The starting design is a 66-residue minibinder whose two helices flank a short strand and its loops. The strand pairs with a strand of the target, DNA polymerase V from Acetobacter (possibly a single domain of it), while the helices cover the neighboring surface.

Target: MSAYAGDRTTGFASPAADAIEGPIDLSDVLDLRRPSRYPVRVRGATFAARGILDGDVLIADTSGQQVSGQLVIACAAGQVLLAELRAQKGRWWLVSGDDSREPIRVDPTQDVDIWATVTGVVREKP

Starting design: QTLWERLSARLTEAIRAANKGGGPWALPIEFVPLKDFSKEELEERGEVNRPIFEKIIAKLEKRAAQ

This is the structural model for those sequences.
Amino acid sequence: MSAYAGDRTTGFASPAADAIEGPIDLSDVLDLRRPSRYPVRVRGATFAARGILDGDVLIADTSGQQVSGQLVIACAAGQVLLAELRAQKGRWWLVSGDDSREPIRVDPTQDVDIWATVTGVVREKP
Amino acid sequence: QTLWERLSARLTEAIRAANKGGGPWALPIEFVPLKDFSKEELEERGEVNRPIFEKIIAKLEKRAAQ
């Protein structure tokens, strides 16, 4: 019965899919129904060199797995910041988006820890 | 208000207070409202995020008091 469900890859019909996909449901695409995920809007352009502009929406995930090269929202010295996470020789570092700042070592004993990972970036049209 | 709405509002204020002095890394962020979510979904989201949000709020409020 359901053992032969057919190949779903052949079910994509462009014209019909276009009609169904008029407005894109971003909550489905970004998996926003996960309770650990939530959108936050960026103010400022510190990561403009990495393509993240003022007004962009980041999808934060408090349960995300940390991976080198990933953007994270961190809490350091009682401030919230956006950084790129880098692994180097058994330690994690927070690196600024424009490379203008010294990297900050992730160290919960010094109040430097990761709040959330960024799983997606959405830009609303101007 | 749902738990999510109360926690995100409190976190927003804590971030604002902690960032008053500014800093080279301080990033002003804003929670985007979850308009099409049910009350039950927002309560669950609040419960899932409560432990980490309360931890972060406490750190930010401690910093702002300094």
């Amino acid at each position: 019965m359901s053992a032969y469900a057919g190949d779903r890859t052949t079910g994509f019909a462009s014209p019909a899919a276009d009609a169904i996909e008029g407005p894109i449901d971003l909550s489905d695409v970004l998996d926003l129904r996960r309770p650990s995920r939530y959108p936050v809007r960026v103010r400022g352009a510190t990561f403009a060199a990495r393509g993240i502009l003022d007004g962009d929406v980041l999808i934060a995930d408090t349960s995300g797995q940390q991976v080198s090269g990933q953007l994270v929202i961190a809490c350091a010295a009682g401030q919230v910041l956006l950084a790129e996470l880098r692994a180097q020789k058994g330690r994690w570092w927070l690196v600024s988006g424009d490379d203008s700042r010294e990297p900050i070592r992730v160290d919960p004993t010094q109040d430097v820890d990761i709040w959330a990972t960024v799983t997606g970036v959405v830009r609303e049209k101007p | 208000q749902t738990l999510w709405e109360r926690l995100s509002a409190r976190l927003t204020e804590a971030i604002r207070a902690a960032n008053k002095g500014g800093g080279p890394w301080a990033l002003p962020i804003e929670f985007v409202p979850l308009k099409d979510f049910s009350k039950e979904e927002l309560e669950e989201r609040g419960e899932v995020n409560r432990p980490i949000f309360e931890k972060i709020i406490a750190k930010l409020e401690k910093r702002a008091a300094q």

Binder Leu11, Ile15, Phe31 and Phe53 gather around a hydrophobic patch formed by target Tyr38, Val40, Val80 and Trp115. To one side, binder Arg45 hydrogen-bonds to the target backbone between Leu32 and Arg37. To the other, binder Lys59 forms salt bridges with target Asp111 and Asp113.

All structures here are computed, and every outcome comes from comparing predicted interfaces, not from measurement. Each step makes its swaps on the reference, the best design so far.

## Step 1

Q: What does D36G/R45K/I56V do to the starting design?

A: Predicted affinity rises, and this becomes the reference. Binder Gly36 makes a backbone hydrogen bond to target Arg33, which aspartate only grazed; glycine's flexibility may allow this. Binder Lys45 keeps arginine's bonds to the backbone of target Leu32, Arg34 and Arg37, though not Pro35, and binder Val56 still meets target Trp115. No single swap can be credited.

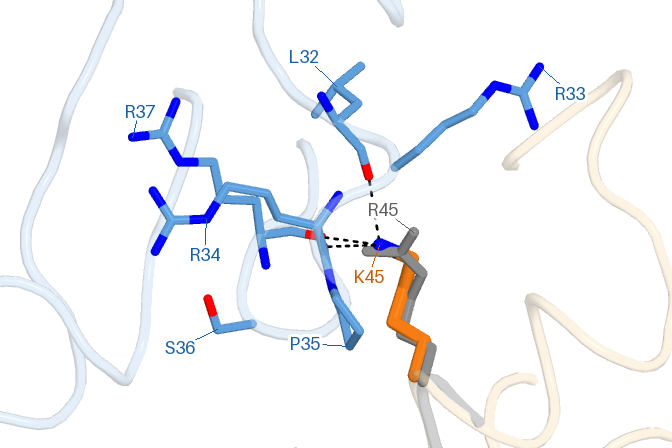
R45K is shown with the old side chain gray, the new one orange and target Leu32 through Arg37 blue. Here and below, any dashes link polar atoms that lie close in one sampled model; the text follows the consensus of the predictions, so the two can differ.

## Step 2

Q: How does A26L/L27I/I29T fare, where the binder's loop enters its strand?

A: Predicted affinity is essentially unchanged, so the reference stays. Binder Leu26 remains peripheral, Ile27 loses leucine's backbone pairing with target Val80, and Thr29 gives up isoleucine's contact with target Val40. The contacts do not explain why these losses are tolerated.

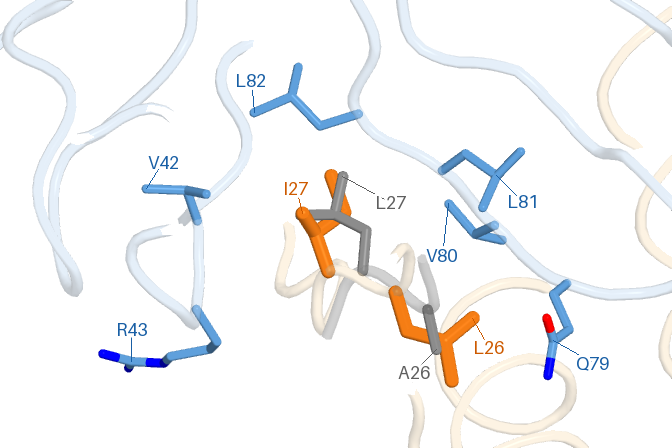
L27I and A26L appear with target Arg43, Val80, Leu81 and Leu82.

## Step 3

Q: What follows from adding aromatic rings with L11W/G36Y?

A: The variant is predicted to bind more weakly. Binder Trp11, in the first helix, still touches target Trp115, and Tyr36 keeps the bond to target Arg33. However, binder Asn49 and Lys59 lose contact with target Tyr38 and Cys75, respectively, so the bulk may displace the second helix.

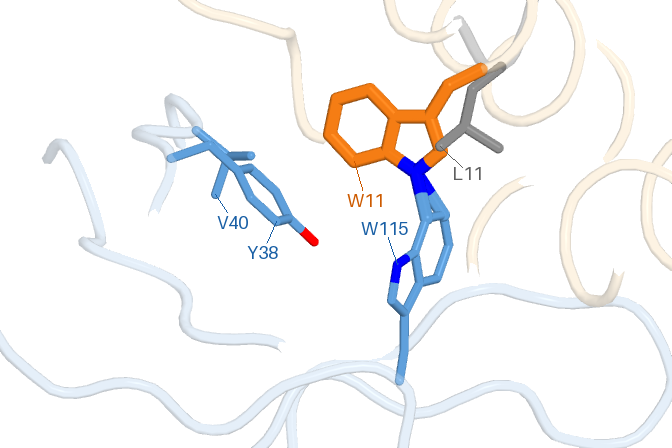
L11W is drawn beside target Tyr38, Val40 and Trp115.

## Step 4

Q: I29V/F53Y removes a carbon and adds a hydroxyl. What happens?

A: Predicted affinity falls sharply. Binder Val29 still rests on target Val40, but Tyr53, in the second helix, loses target Trp115 while keeping Tyr38. Burying a hydroxyl in this hydrophobic patch may be costly.

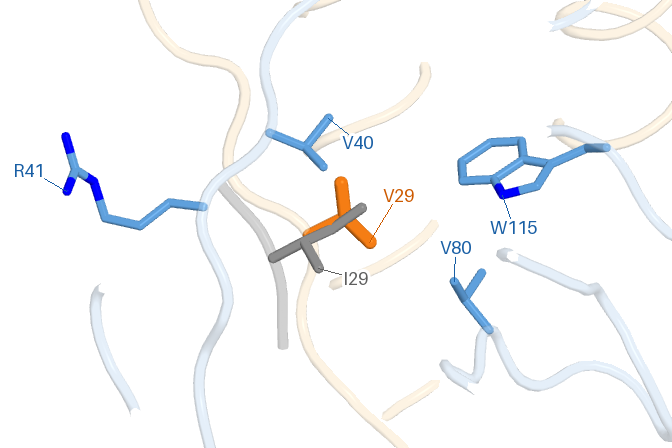
I29V appears with target Val40, Arg41, Val80 and Trp115.

## Step 5

Q: What about A26W/I29E/F37Y, in and around the binder's strand?

A: It is disfavored by the calculation. Binder Trp26 reaches target Arg43, and Tyr37 trades packing against target Ser27 and Leu32 for a bond to the latter's backbone. Binder Glu29 leaves target Val40, plausibly because a charge suits that nonpolar surface poorly.

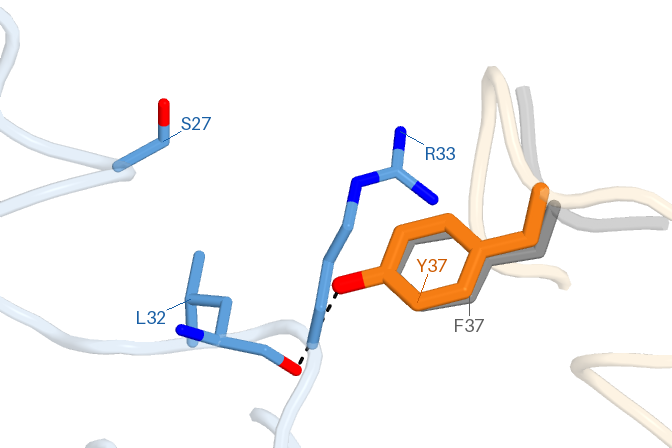
F37Y is shown near target Ser27, Leu32 and Arg33.

## Step 6

Q: How does the design respond to L34M/L60P?

A: It is predicted to bind much more weakly. Binder Met34 preserves the loop's contact with target Pro39, but Pro60 loses leucine's hold on target Gly78, Gln79 and Val80. Proline lacks a backbone amide hydrogen and may distort the end of the second helix.

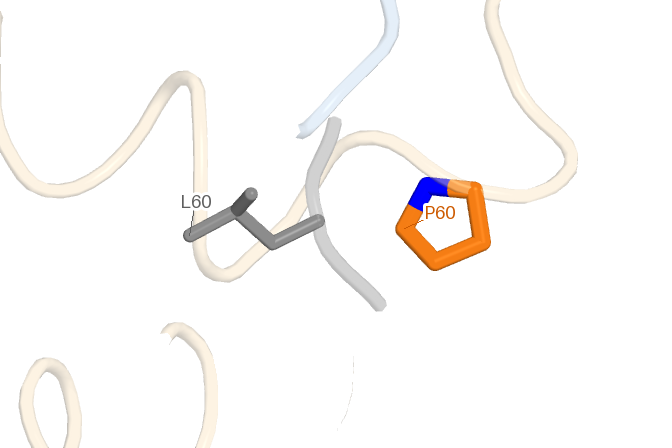
L60P is shown with the old binder laid onto the new pose and no target residue near enough to draw.

## Step 7

Q: Which way does P28Y/G36Y/K45F move the prediction?

A: Predicted affinity falls. Binder Tyr28 keeps proline's contacts with target Arg43, while Tyr36 loses the bond to target Arg33. Binder Phe45 lies against target Arg34 and Pro35 but cannot donate lysine's hydrogen bonds, a likely cost.

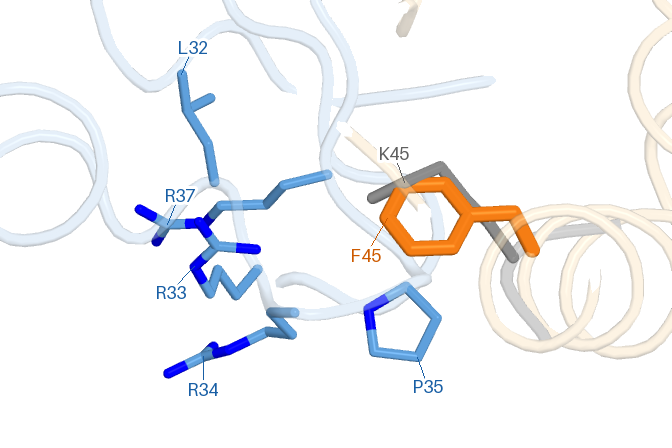
K45F appears with target Leu32, Arg34, Pro35 and Arg37.

## Step 8

Q: What should we expect from L27I/N49F/V56I?

A: It is computed to be strongly unfavorable. Binder Ile27 adds target Phe47, and Ile56 stays on target Trp115. Binder Phe49 spreads over target Pro35 through Tyr38 but forfeits asparagine's hydrogen bonds to Pro35 and Thr62. Broader packing may not repay those bonds.

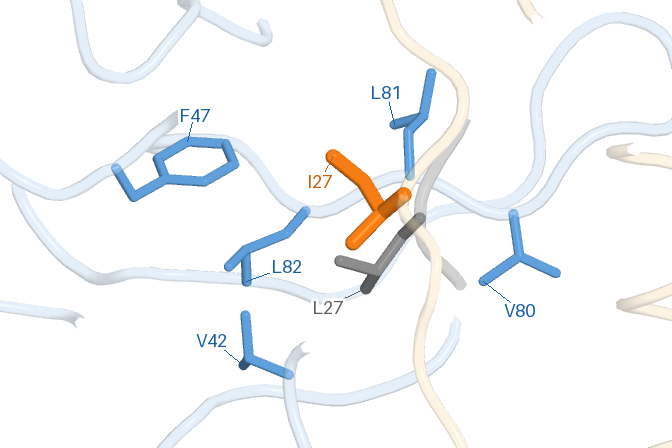
L27I is drawn among target Phe47, Val80, Leu81 and Leu82.

## Step 9

Q: And L11M/K45L/I52W, spread over both helices?

A: Predicted affinity drops steeply. In the reference, binder Leu11 and Ile52 lean on target Trp115 while Lys45 bonds to the target backbone. The variant cannot be placed reliably, so its contacts offer no explanation.

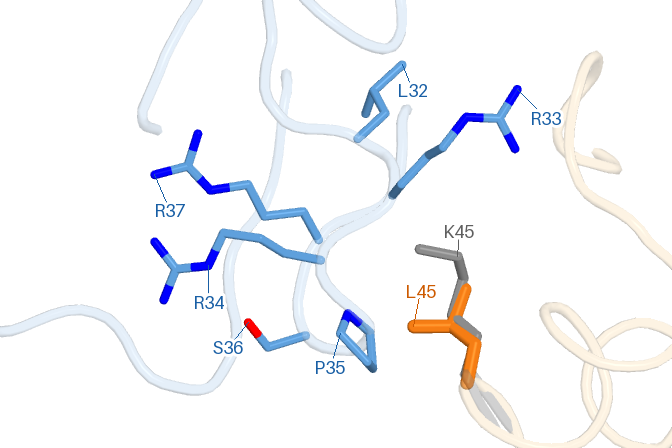
K45L is overlaid on the earlier design's pose, beside target Leu32 through Arg37.

## Step 10

Q: What comes of reshaping hydrophobic side chains with L27V/I29L?

A: The design is predicted to bind more tightly and becomes the reference. Binder Val27 keeps leucine's contacts and adds packing against target Val80, while binder Leu29 shifts from target Val40 to Val42 and Ile73. Together they may fit these nonpolar strands more closely.

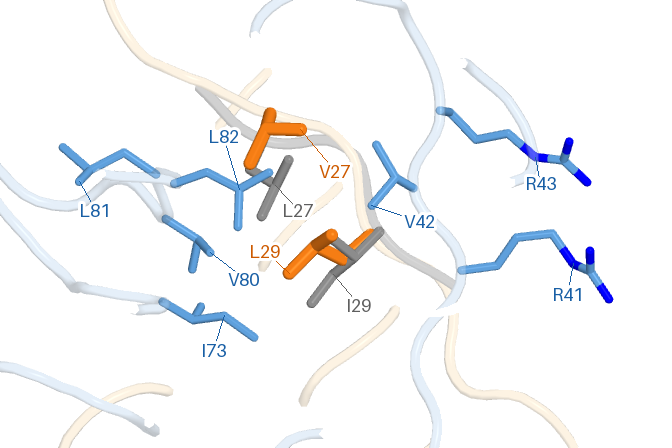
L27V and I29L appear with target Val42, Ile73, Val80 and Leu82.

## Step 11

Q: Where does T12E/G23E/V32L lead?

A: It is favored by the calculation, and all three swaps carry forward. Binder Glu12, like threonine, has no lasting target contact. Binder Glu23 settles against target Gln79, which glycine only brushed. Binder Leu32 still meets target Pro39, Arg41 and Val57, but loses Val40 and the backbone pairing with Pro39. These mixed changes leave the gain unexplained.

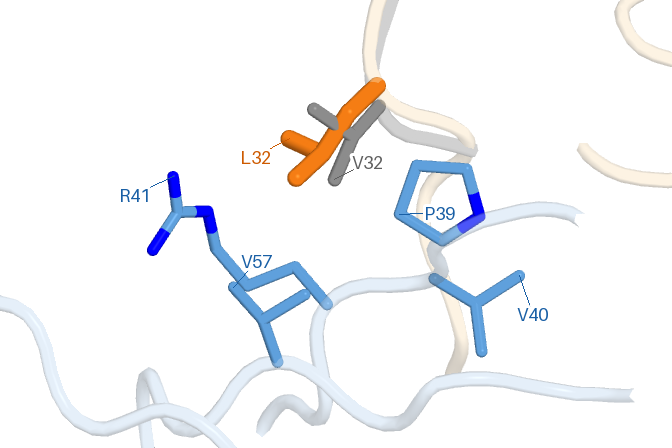
V32L is shown with target Pro39, Val40, Arg41 and Val57.

## Step 12

Q: How do the more polar side chains of I15H/F53Y behave?

A: Predicted affinity falls a long way. Binder His15 keeps target Val80 but loses Trp115, while binder Tyr53 retains target Tyr38 and Trp115. As in step 4, burying polar groups may be to blame, though neither step isolates the tyrosine.

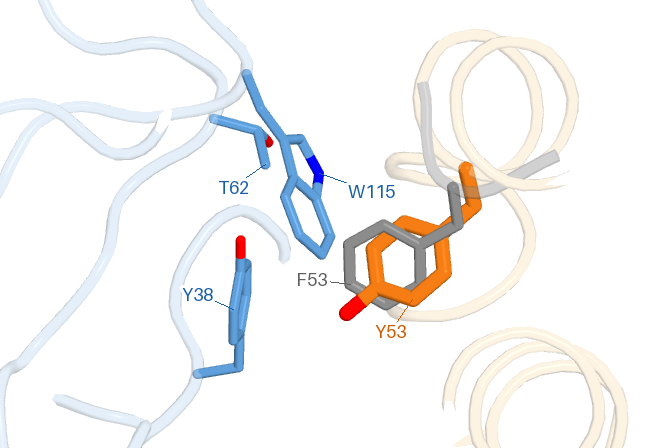
F53Y appears beside target Tyr38, Thr62 and Trp115.

## Step 13

Q: What is the effect of I15Y/E30Y/R63L?

A: It is heavily disfavored by the calculation. Binder Tyr30 preserves glutamate's strand contacts, but Tyr15 loses target Trp115 and Leu63 loses target Gln79. Binder Leu29 also parts from target Trp115, suggesting a disturbed hydrophobic center.

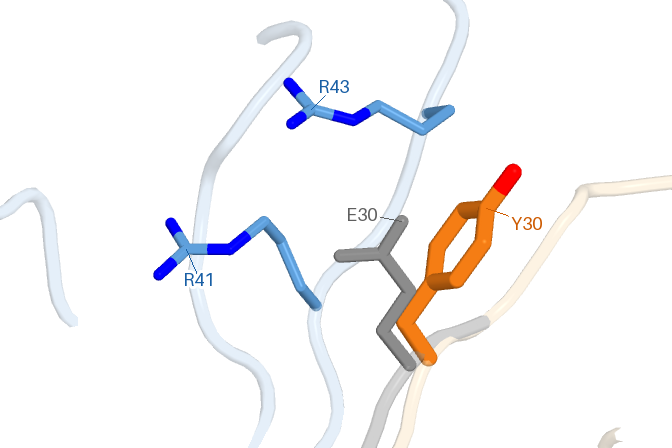
E30Y is drawn with target Arg41 and Arg43.

## Step 14

Q: How does W25E/K45Q/F53V compare with the reference?

A: It is predicted to bind more weakly. Binder Glu25 gains a salt bridge to target Arg101 but sheds tryptophan's contact with target Leu81. Binder Gln45 bonds to the target backbone at Pro35 and Arg37, losing Leu32 and Arg34. Binder Val53 seems too short to reach target Tyr38 and Trp115.

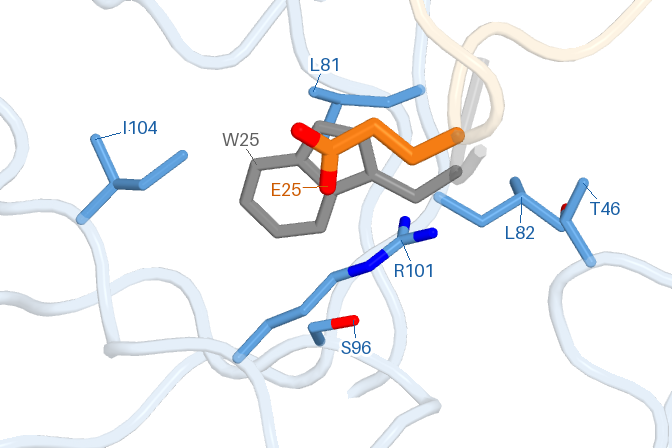
W25E appears near target Leu81, Arg101 and Ile104.

## Step 15

Q: What happens with the chemically similar swaps E30D/F37Y/L60V?

A: They are computed to be unfavorable. Binder Asp30 forms a salt bridge with target Arg43, and Tyr37 repeats its trade from step 5. Binder Val60 withdraws from target Gln79 and Val80. The lost packing may outweigh the polar gains.

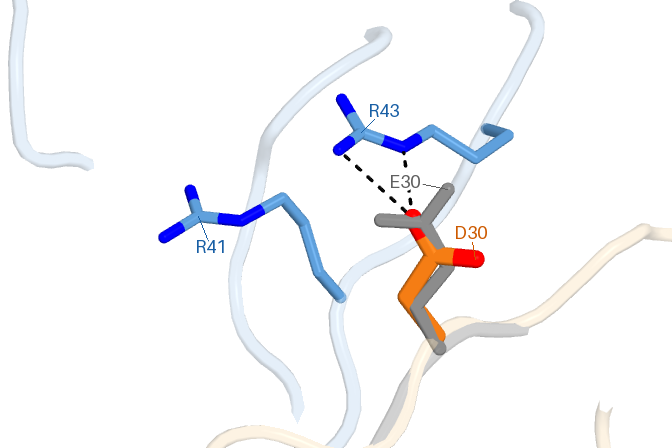
E30D is shown beside target Arg41 and Arg43.

## Step 16

Q: What does K20Y/V27G/K45W bring?

A: Predicted affinity declines. Binder position 20 stays off the interface, while Gly27 gives up valine's backbone bond and packing along target Val80 to Leu82. Binder Trp45 covers target Arg33 to Pro35 but bonds only to Arg37. Either loss could contribute.

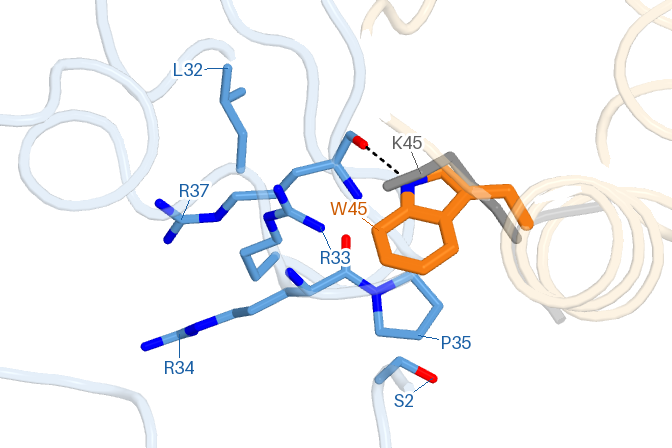
K45W appears with target Arg33, Arg34, Pro35 and Arg37.

## Step 17

Q: What if E41K/E44Y/K59N changes the second helix's charges?

A: The calculation disfavors it. Binder Tyr44 stays on target Pro35, but Lys41 loses the salt bridge to target Arg33, and Asn59 those to target Asp111 and Asp113. A new bridge from binder Lys62 to target Asp111 apparently does not compensate.

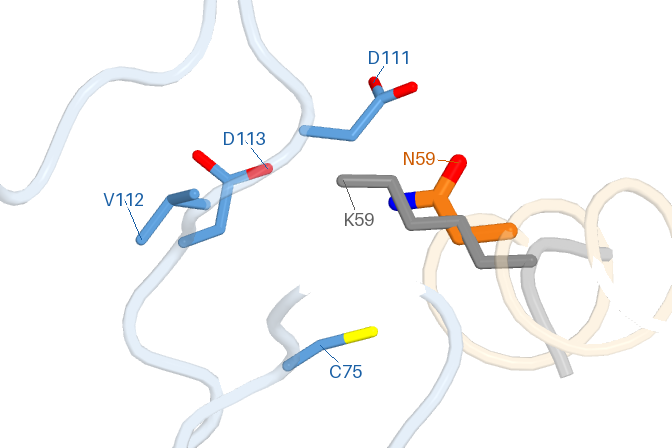
K59N is drawn near target Cys75, Asp111 and Asp113.

## Step 18

Q: How does F37E/F53W/K59L turn out?

A: It is predicted to bind far more weakly. Binder Trp53 keeps phenylalanine's contacts and adds a hydrogen bond to target Tyr38. Yet binder Glu37 loses target Ser27 and Leu32, and uncharged Leu59 cannot pair with the target's aspartates. Both may mismatch their surroundings.

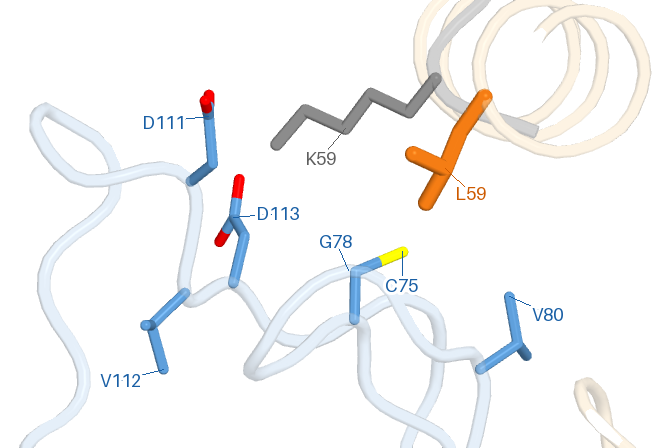
K59L appears with target Cys75, Asp111 and Asp113.

## Step 19

Q: What results from F31A/K45M?

A: Predicted affinity falls steeply, and no dependable placement emerges. Chemistry suggests causes: binder Ala31 lacks the ring that covered target Tyr38, Val40 and Trp115, and Met45 cannot supply lysine's hydrogen bonds.

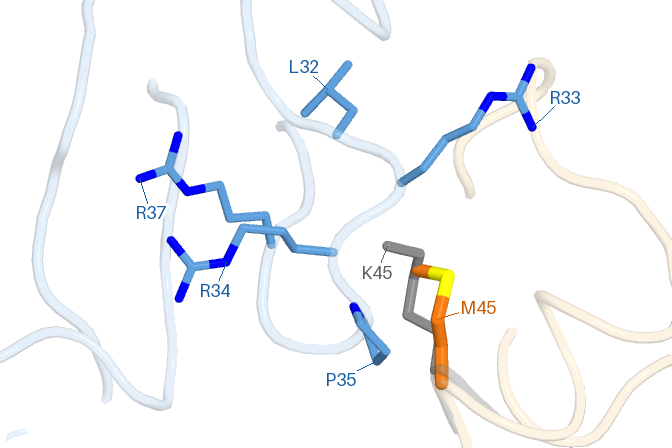
K45M is overlaid on the earlier design's pose, near target Leu32, Arg34, Pro35 and Arg37.

## What the target wants

The best design comes from step 11 and carries T12E/G23E/L27V/I29L/V32L/D36G/R45K/I56V. It is predicted to bind much more tightly than the start, with a confidently modelled interface.

Final design: QTLWERLSARLEEAIRAANKGGEPWAVPLEFLPLKGFSKEELEEKGEVNRPIFEKVIAKLEKRAAQ

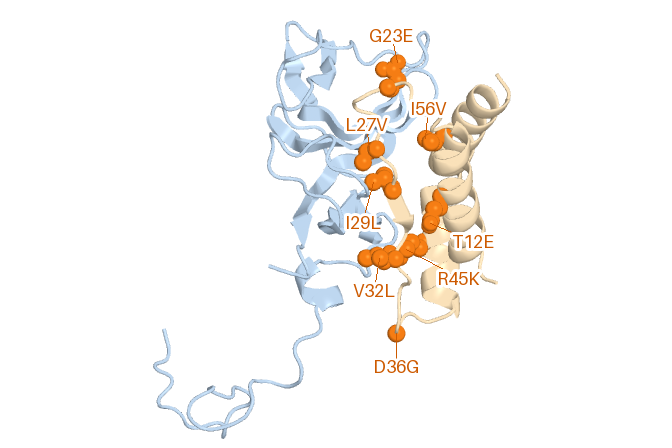
The final complex shows the target pale blue, the binder pale orange and side chains changed from the start as orange spheres.

Because swaps always come in groups, preferences at single positions are inferences. The predictions favor a nonpolar center: binder Leu11, Ile15, Phe31, Ile52, Phe53 and Val56 around target Trp115, with the phenylalanines also on target Tyr38. Binder Val27, Leu29 and Leu60 extend this aliphatic packing, Phe37 covers target Leu32, and the backbone of binder Glu30 pairs with target Arg41.

Around that center, they favor hydrogen-bond donors at binder Lys45 and Asn49, facing the target backbone around Pro35. They also favor complementary charges: binder Glu41 opposite target Arg33, and binder Lys59 opposite target Asp111 and Asp113.

The predictions disfavor designs with polar groups at binder positions 15 and 53, small side chains at 31 and 53, hydrophobic ones at 45 and 49, a neutral residue at 59, or proline or valine at 60.